Student: A methionine, the first of three in a row along one strand, sits at the centre of this site on the YcgL domain-containing protein KSP9073_02626 from Kushneria. The binder is a helical minibinder of 90 residues.

The target sequence is: MTPTPLLCQIYKSPRQEEMFLYVDRTRGLDVVPQALLEGFGPPQSIMMMIMTPERTLARVDTARVIEALKEKGYYLQMPPGGDARTRDQAFDVSGGADDQSA

The starting binder is: SSERELLRELKDGVESTLRLLAENSELLDEVVKNDGYVEALGASLAYVSSIFHSVEEGYRKARDFASKIKDKDKAELYLKTFDREFKKYQ

The predicted pose of the binder on its target:
């Protein structure tokens, strides 16, 4: 029994198509590294939902999203064909042990 | 487009959030403690409903959900908030 639901706010990048940022809404954008936001651009809020393990997402494993939201408070979904290492380099890997092990 | 496919899946996520809250009064109570969460949920539902030309259906689902809330003050908060958000798309 968890006293707090996992409320996920989803943002779209204005700079790169199909780049989305999932954020634990109870923690907000403050938990997202500034360098990441600078590369992402002004986040465009699109919707909120309670994230559950049963949620099917086309290009990402929901379990990974949930784990990241619980651990770091955010999850960055790269566009198809995007290199995860390139994303880390561009956004300053302050969480170098970033488990974007994806 | 692939963005539209994602939005459809997210629409399902927003609608399932209503079902989850209707099935779990403790989660419902926790969400209602913060007016911003209720507004965000309503905005999300109205937005996805408008994108898929289902505003009337989305609104009906929102009111059905609110009608199941036992606490009348909380039910009214949801109803007024959902009404406001859906008007943005009518």

How do they fit together?

Tutor: All the structures and changes in binding here come from computation, not from measurement. Your methionine is target Met47, surrounded by Leu10 and Val14 from binder helix 1 and Ser44, Tyr47 and Val48 from helix 3. Binder Thr17 and Ser44 hydrogen-bond to the backbone of the same strand, while helix 2 covers target Pro5.

Student: In helix 3, binder Tyr37 rests against target Leu7. What does Y37R do?

Tutor: It is predicted to impair binding severely. No reliable bound arrangement emerges, so the arginine's contacts are unknown. A flexible, charged side chain is probably a poor substitute for an aromatic ring against leucine.

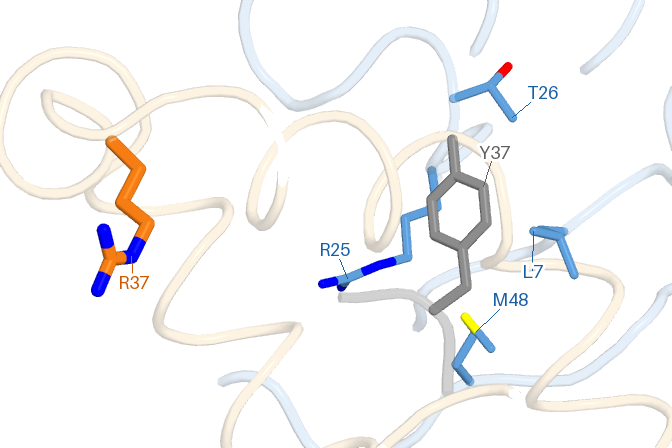
Y37R with target Leu7, Arg25, Thr26 and Met48; in close-ups, the old side chain is gray, the new one orange and target residues blue. Dashes in these pictures mark polar contacts in a single prediction; some don't hold up in repeat predictions, and the text doesn't count them.

Student: Binder Leu6, in helix 1, touches target Phe20. How does L6I fare?

Tutor: Predicted affinity increases, and this mutant becomes the parent sequence for the following comparisons. Ile6 keeps the Phe20 contact and also meets target Glu18, although binder Glu9 loses its hydrogen bond to the backbone of target Ala58. Branching closer to the backbone may fit this surface better.

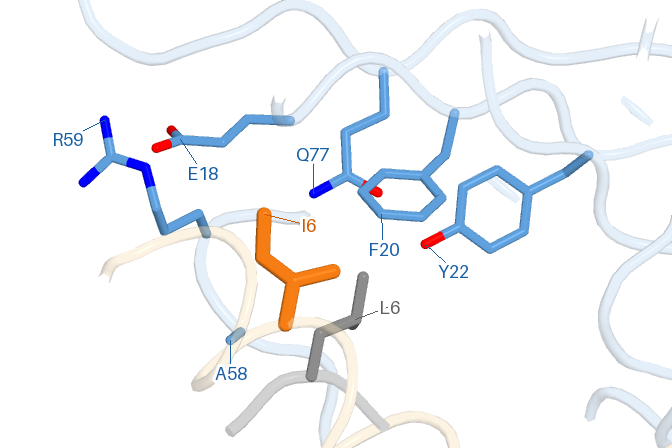
L6I with target Glu18, Phe20 and Ala58.

Student: Binder Ser44 lies against target Met47 and hydrogen-bonds to the Met48 backbone. What about S44E?

Tutor: That mutant is a far poorer predicted binder. It docks differently, with Glu44 touching target Met49 and forming a salt bridge to Arg55. The long, charged side chain likely cannot fit where serine does, and the new ion pair does not seem to compensate.

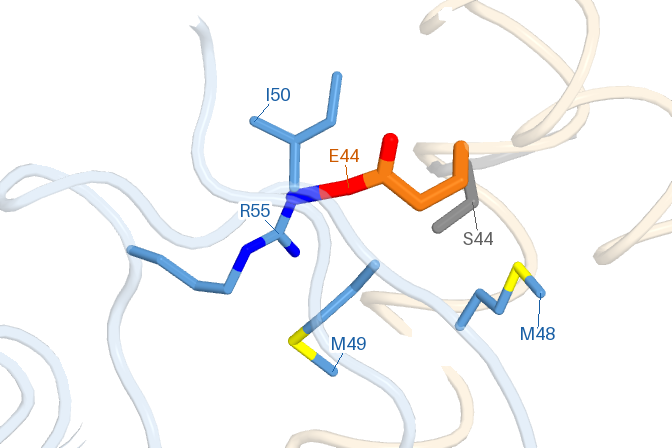
S44E with target Met48, Met49, Ile50 and Arg55.

Student: In the parent sequence, Tyr37 contacts both Leu7 and Met48 of the target. What happens with Y37H?

Tutor: The modelled interface deteriorates sharply, and the binder cannot be placed with confidence. Histidine retains a ring, but it is smaller and more polar, so it may cover these hydrophobic residues poorly.

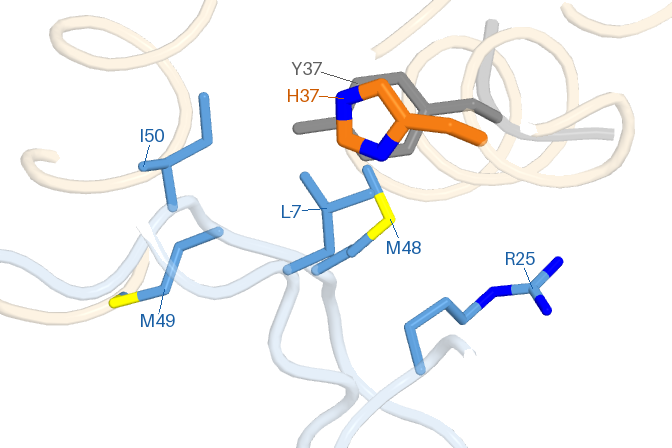
Y37H with target Leu7, Arg25 and Met48.

Student: The backbone of Gly13, in binder helix 1, hydrogen-bonds to target Arg55. What is the effect of G13I?

Tutor: Predicted affinity decreases greatly. Ile13 keeps that bond and presses against target Met49, Arg55 and Leu57. Elsewhere, Glu9 regains its hydrogen bond and Tyr37 reaches target Arg25, but binder Leu10, Leu27 and Val31 lose touch with target Met49, Ile50 and Pro5, respectively. The added bulk seems to wedge the binder out of position.

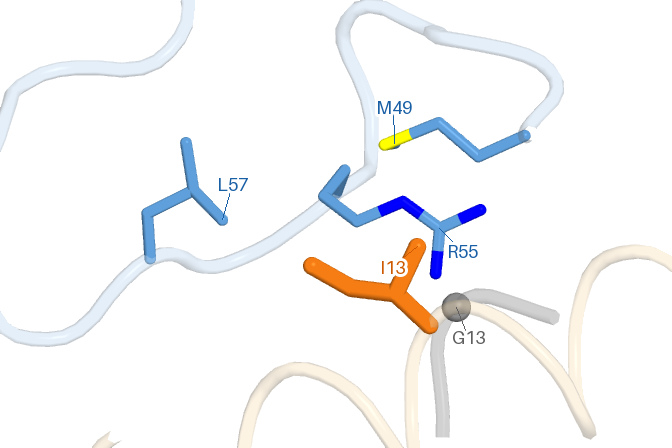
G13I with target Met49, Arg55 and Leu57.

Student: A turn further on, binder Thr17 touches target Met49 and Ile50 and hydrogen-bonds to the Ile50 backbone. And T17Y?

Tutor: The swap is predicted to diminish binding drastically, leaving no dependable model of the complex. Tyrosine also has a hydroxyl, but carries it beyond a large ring, presumably too far out to make threonine's bond.

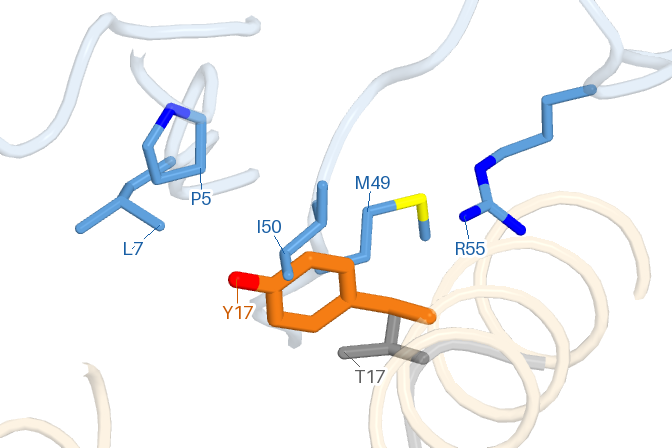
T17Y with target Met49, Ile50 and Arg55.

Student: Back at Ser44, against target Met47 and the Met48 backbone, how does S44V compare?

Tutor: It is a much poorer predicted binder than the parent sequence, with an uncertain placement. Valine is fairly small, yet it is branched and has no hydroxyl, so crowding and a missing hydrogen bond could both contribute.

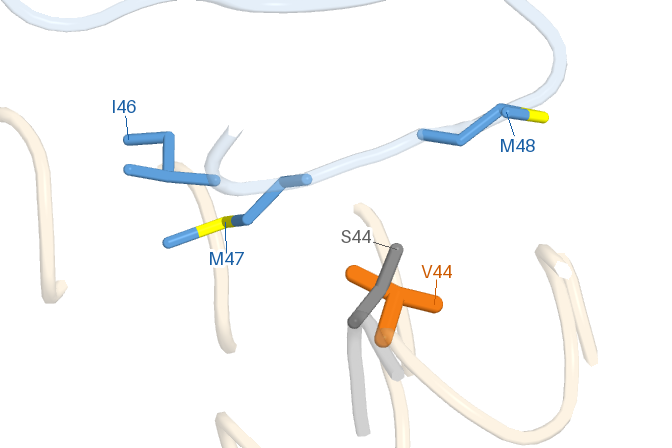
S44V with target Ile46, Met47 and Met48.

Student: Binder Leu41, in helix 3, only grazes target Met48. What comes of L41H?

Tutor: A large decrease in predicted affinity, and no trustworthy docking. So slight a contact does not explain this. Leucine may help the binder's own helices pack, a job that a polar ring could do less well.

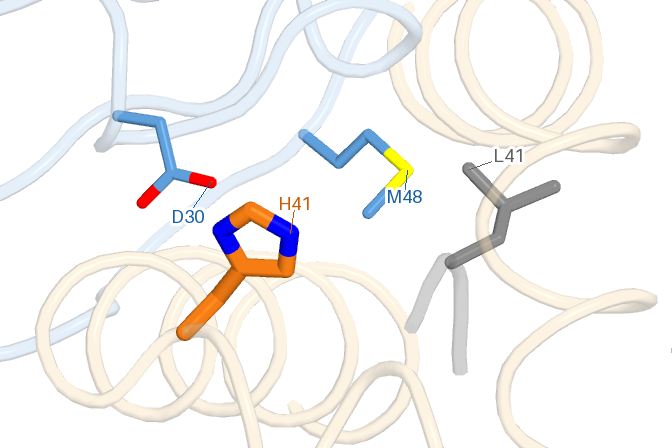
L41H with target Asp30 and Met48.

Student: Suppose the serine beside target Met47 and Met48 becomes aromatic, in S44F?

Tutor: That is predicted to impair binding heavily. There is no convincing complex to inspect, but a helix close enough for serine to reach the target backbone probably leaves no room for a phenyl ring.

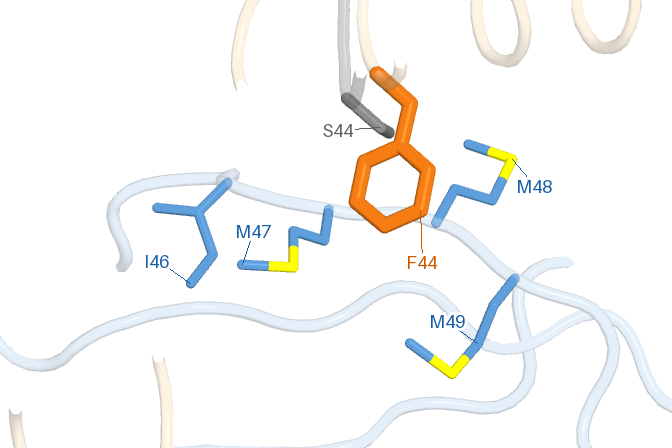
S44F with target Ile46, Met47, Met48 and Met49.

Student: Ile6 of the parent sequence contacts target Glu18 and Phe20. What does I6N give?

Tutor: Predicted affinity is essentially unchanged, so Ile6 stays. Asn6 still touches Phe20, gives up Glu18 and hydrogen-bonds to target Gln77. The new polar contact may offset the lost packing, which suggests that this spot accepts more than one kind of chemistry.

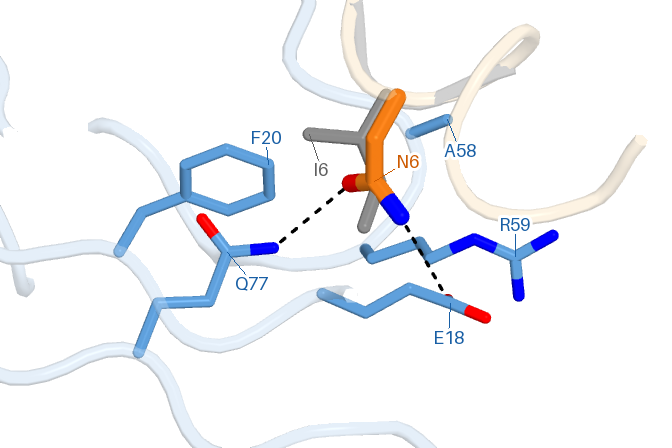
I6N with target Glu18, Phe20 and Gln77.

Student: Binder Gly13 meets target Arg55 through its backbone alone. How about G13V?

Tutor: The modelled interface deteriorates, though less than with isoleucine. Val13 contacts target Met49 and Arg55 without the backbone bond. Tyr37 gains target Arg25, while binder Glu3, Leu10 and Leu27 lose their packing against target Glu18, Met49 and Ile50, respectively. Both branched residues appear to take up space that the neighbouring contacts depend on.

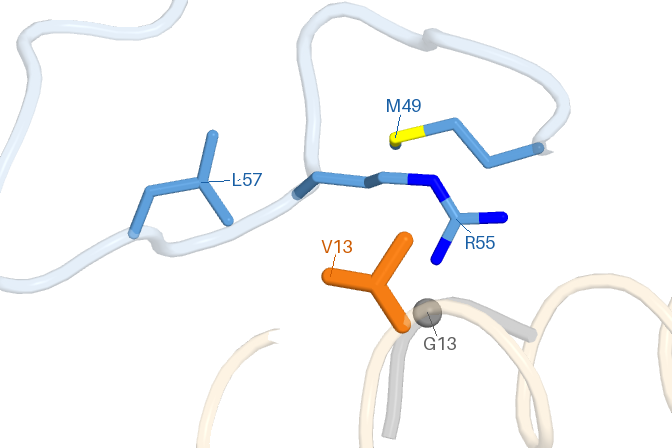
G13V with target Met49, Arg55 and Leu57.

Student: L41E puts a charge where binder Leu41 brushes target Met48. What follows?

Tutor: The mutant is a far poorer predicted binder, and its position on the target is unresolved. Glutamate is costly to shield from water, so it may be ill suited to a place that leucine fills with hydrocarbon.

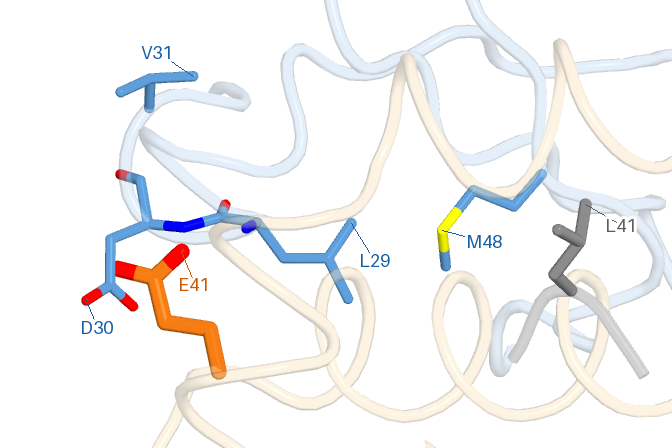
L41E with target Leu29, Asp30, Val31 and Met48.

Student: And S44M, replacing the serine that touches target Met47 and bonds to Met48 with another methionine?

Tutor: Predicted affinity decreases steeply, again without a credible bound structure. Flexibility and a hydrophobic match are apparently not enough. Glutamate, valine, phenylalanine and methionine are all larger than serine and all lack its hydroxyl, so these mutants cannot separate size from hydrogen bonding.

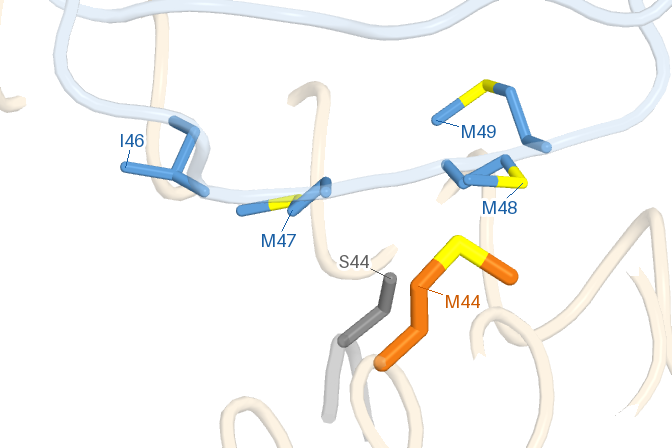
S44M with target Ile46, Met47, Met48 and Met49.

Student: Binder Leu10, in helix 1, nestles among the target's Ile10, Phe20, Tyr22, Met47 and Met49. What does L10I do?

Tutor: It is predicted to diminish binding greatly, and no new contacts can be assigned reliably. The two side chains are the same size, so shape is the likely cause. Isoleucine's branch next to the backbone may crowd the target or strain the helix here.

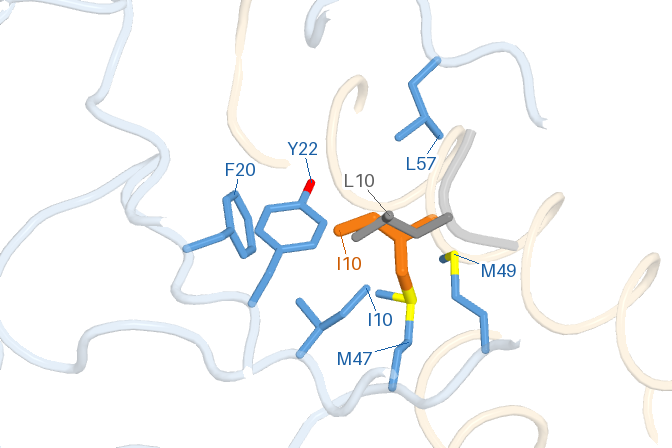
Binder swap L10I with the target's Ile10, Phe20, Tyr22, Met47 and Met49.

Student: What if that leucine, in the same hydrophobic cluster, changes through L10S?

Tutor: Predicted binding stays about level, and the parent sequence keeps leucine. Ser10 touches only target Met47. Tyr37 gains target Arg25, but binder Glu3 loses its bond to the target Glu18 backbone, and Leu27 and Val31 part from target Ile50 and Pro5. The contacts do not explain this tolerance. Perhaps empty space costs less here than a misplaced branch.

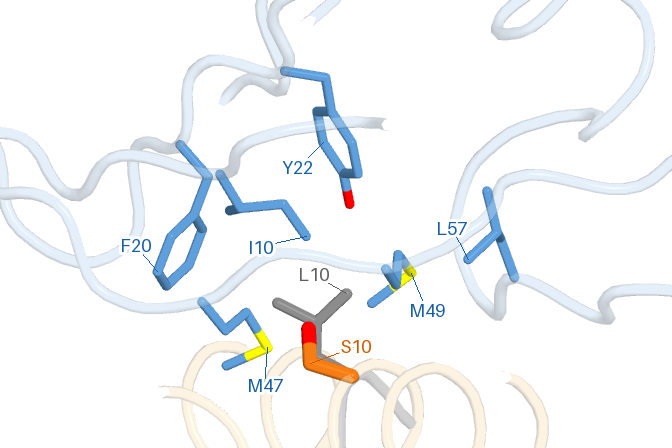
Binder swap L10S with the target's Ile10, Phe20, Tyr22, Met47 and Met49.

Student: Returning to binder Leu41 and its light contact with target Met48, where does L41V land?

Tutor: It is a poorer predicted binder, though the drop is smaller than with histidine or glutamate. Val41 does pack against Met48. Together, the three swaps suggest that hydrophobicity matters most here, with leucine's length or its preference for helices adding something more.

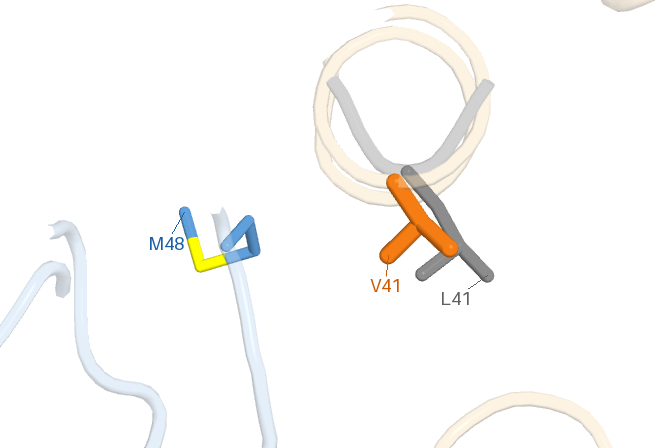
L41V with target Met48.

Student: In the parent sequence, Ser16 of helix 1 makes only glancing contact with target Arg55. What about S16E?

Tutor: The swap is predicted to boost binding greatly, and it joins L6I in the parent sequence. Glu16 still only skims Arg55. Tyr37 gains target Arg25, while binder Leu27 loses target Ile50 and Val31 loses target Pro5 and Leu7. These contacts do not account for the gain. Longer-range attraction to the arginine could help, as could glutamate's greater tendency to form helices, but no salt bridge appears at this position.

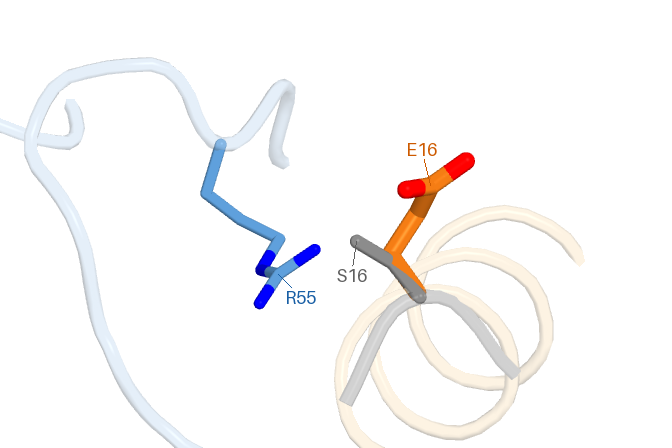
S16E with target Arg55.

Student: Binder Gly36, in helix 3, is just within reach of target Arg25. How does G36E turn out?

Tutor: Predicted affinity decreases, so glycine stays. Glu36 hardly engages Arg25, and binder Glu5 loses a salt bridge with target Arg59. The added side chain may shift the binder without forming an ion pair of its own.

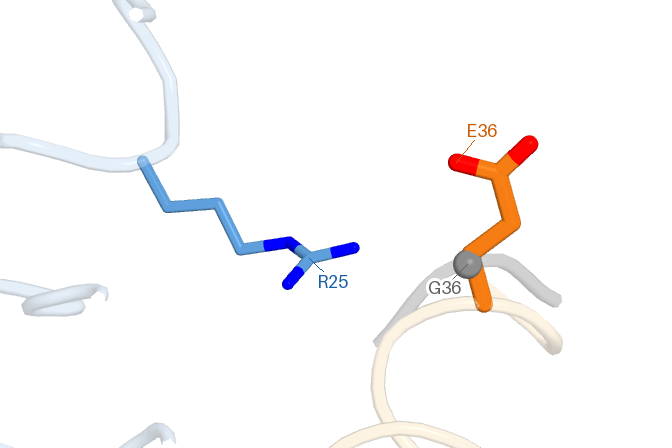
G36E with target Arg25.

Student: Which sequence ranks highest overall?

Tutor: L6I+S16E, a far better predicted binder than the starting design, with a confidently modelled interface.

Its sequence is: SSEREILRELKDGVEETLRLLAENSELLDEVVKNDGYVEALGASLAYVSSIFHSVEEGYRKARDFASKIKDKDKAELYLKTFDREFKKYQ

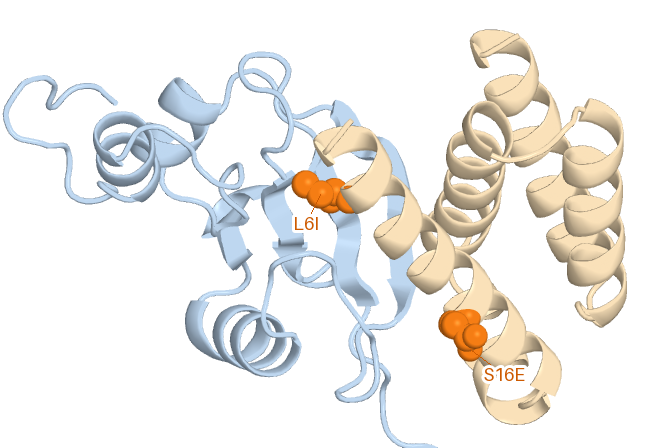
The whole L6I+S16E complex, with the target pale blue, the binder pale orange and the changed side chains as orange spheres.

Student: So what does this target want from a binder?

Tutor: The predictions favor a close fit along the target strand from Ile46 to Ile50. Small hydroxyl residues, binder Ser44 and Thr17, bond to its backbone, while Leu10, Val14, Leu20, Leu21, Tyr47 and Val48 cover its hydrophobic side chains. They also favor tyrosine at binder position 37, leucine at 41 and glycine at 13 and 36.

Helix 1 offers some freedom. Isoleucine or asparagine suits position 6 beside target Phe20, position 10 accepts leucine or serine, and glutamate is strongly preferred over serine at 16, near target Arg55.

The predictions argue against larger residues at 13, 17 and 44, isoleucine at 10, arginine or histidine at 37, and polar residues at 41. Extra contacts or a nearby opposite charge do not guarantee higher predicted affinity, so each swap needs weighing against the fit of the whole interface.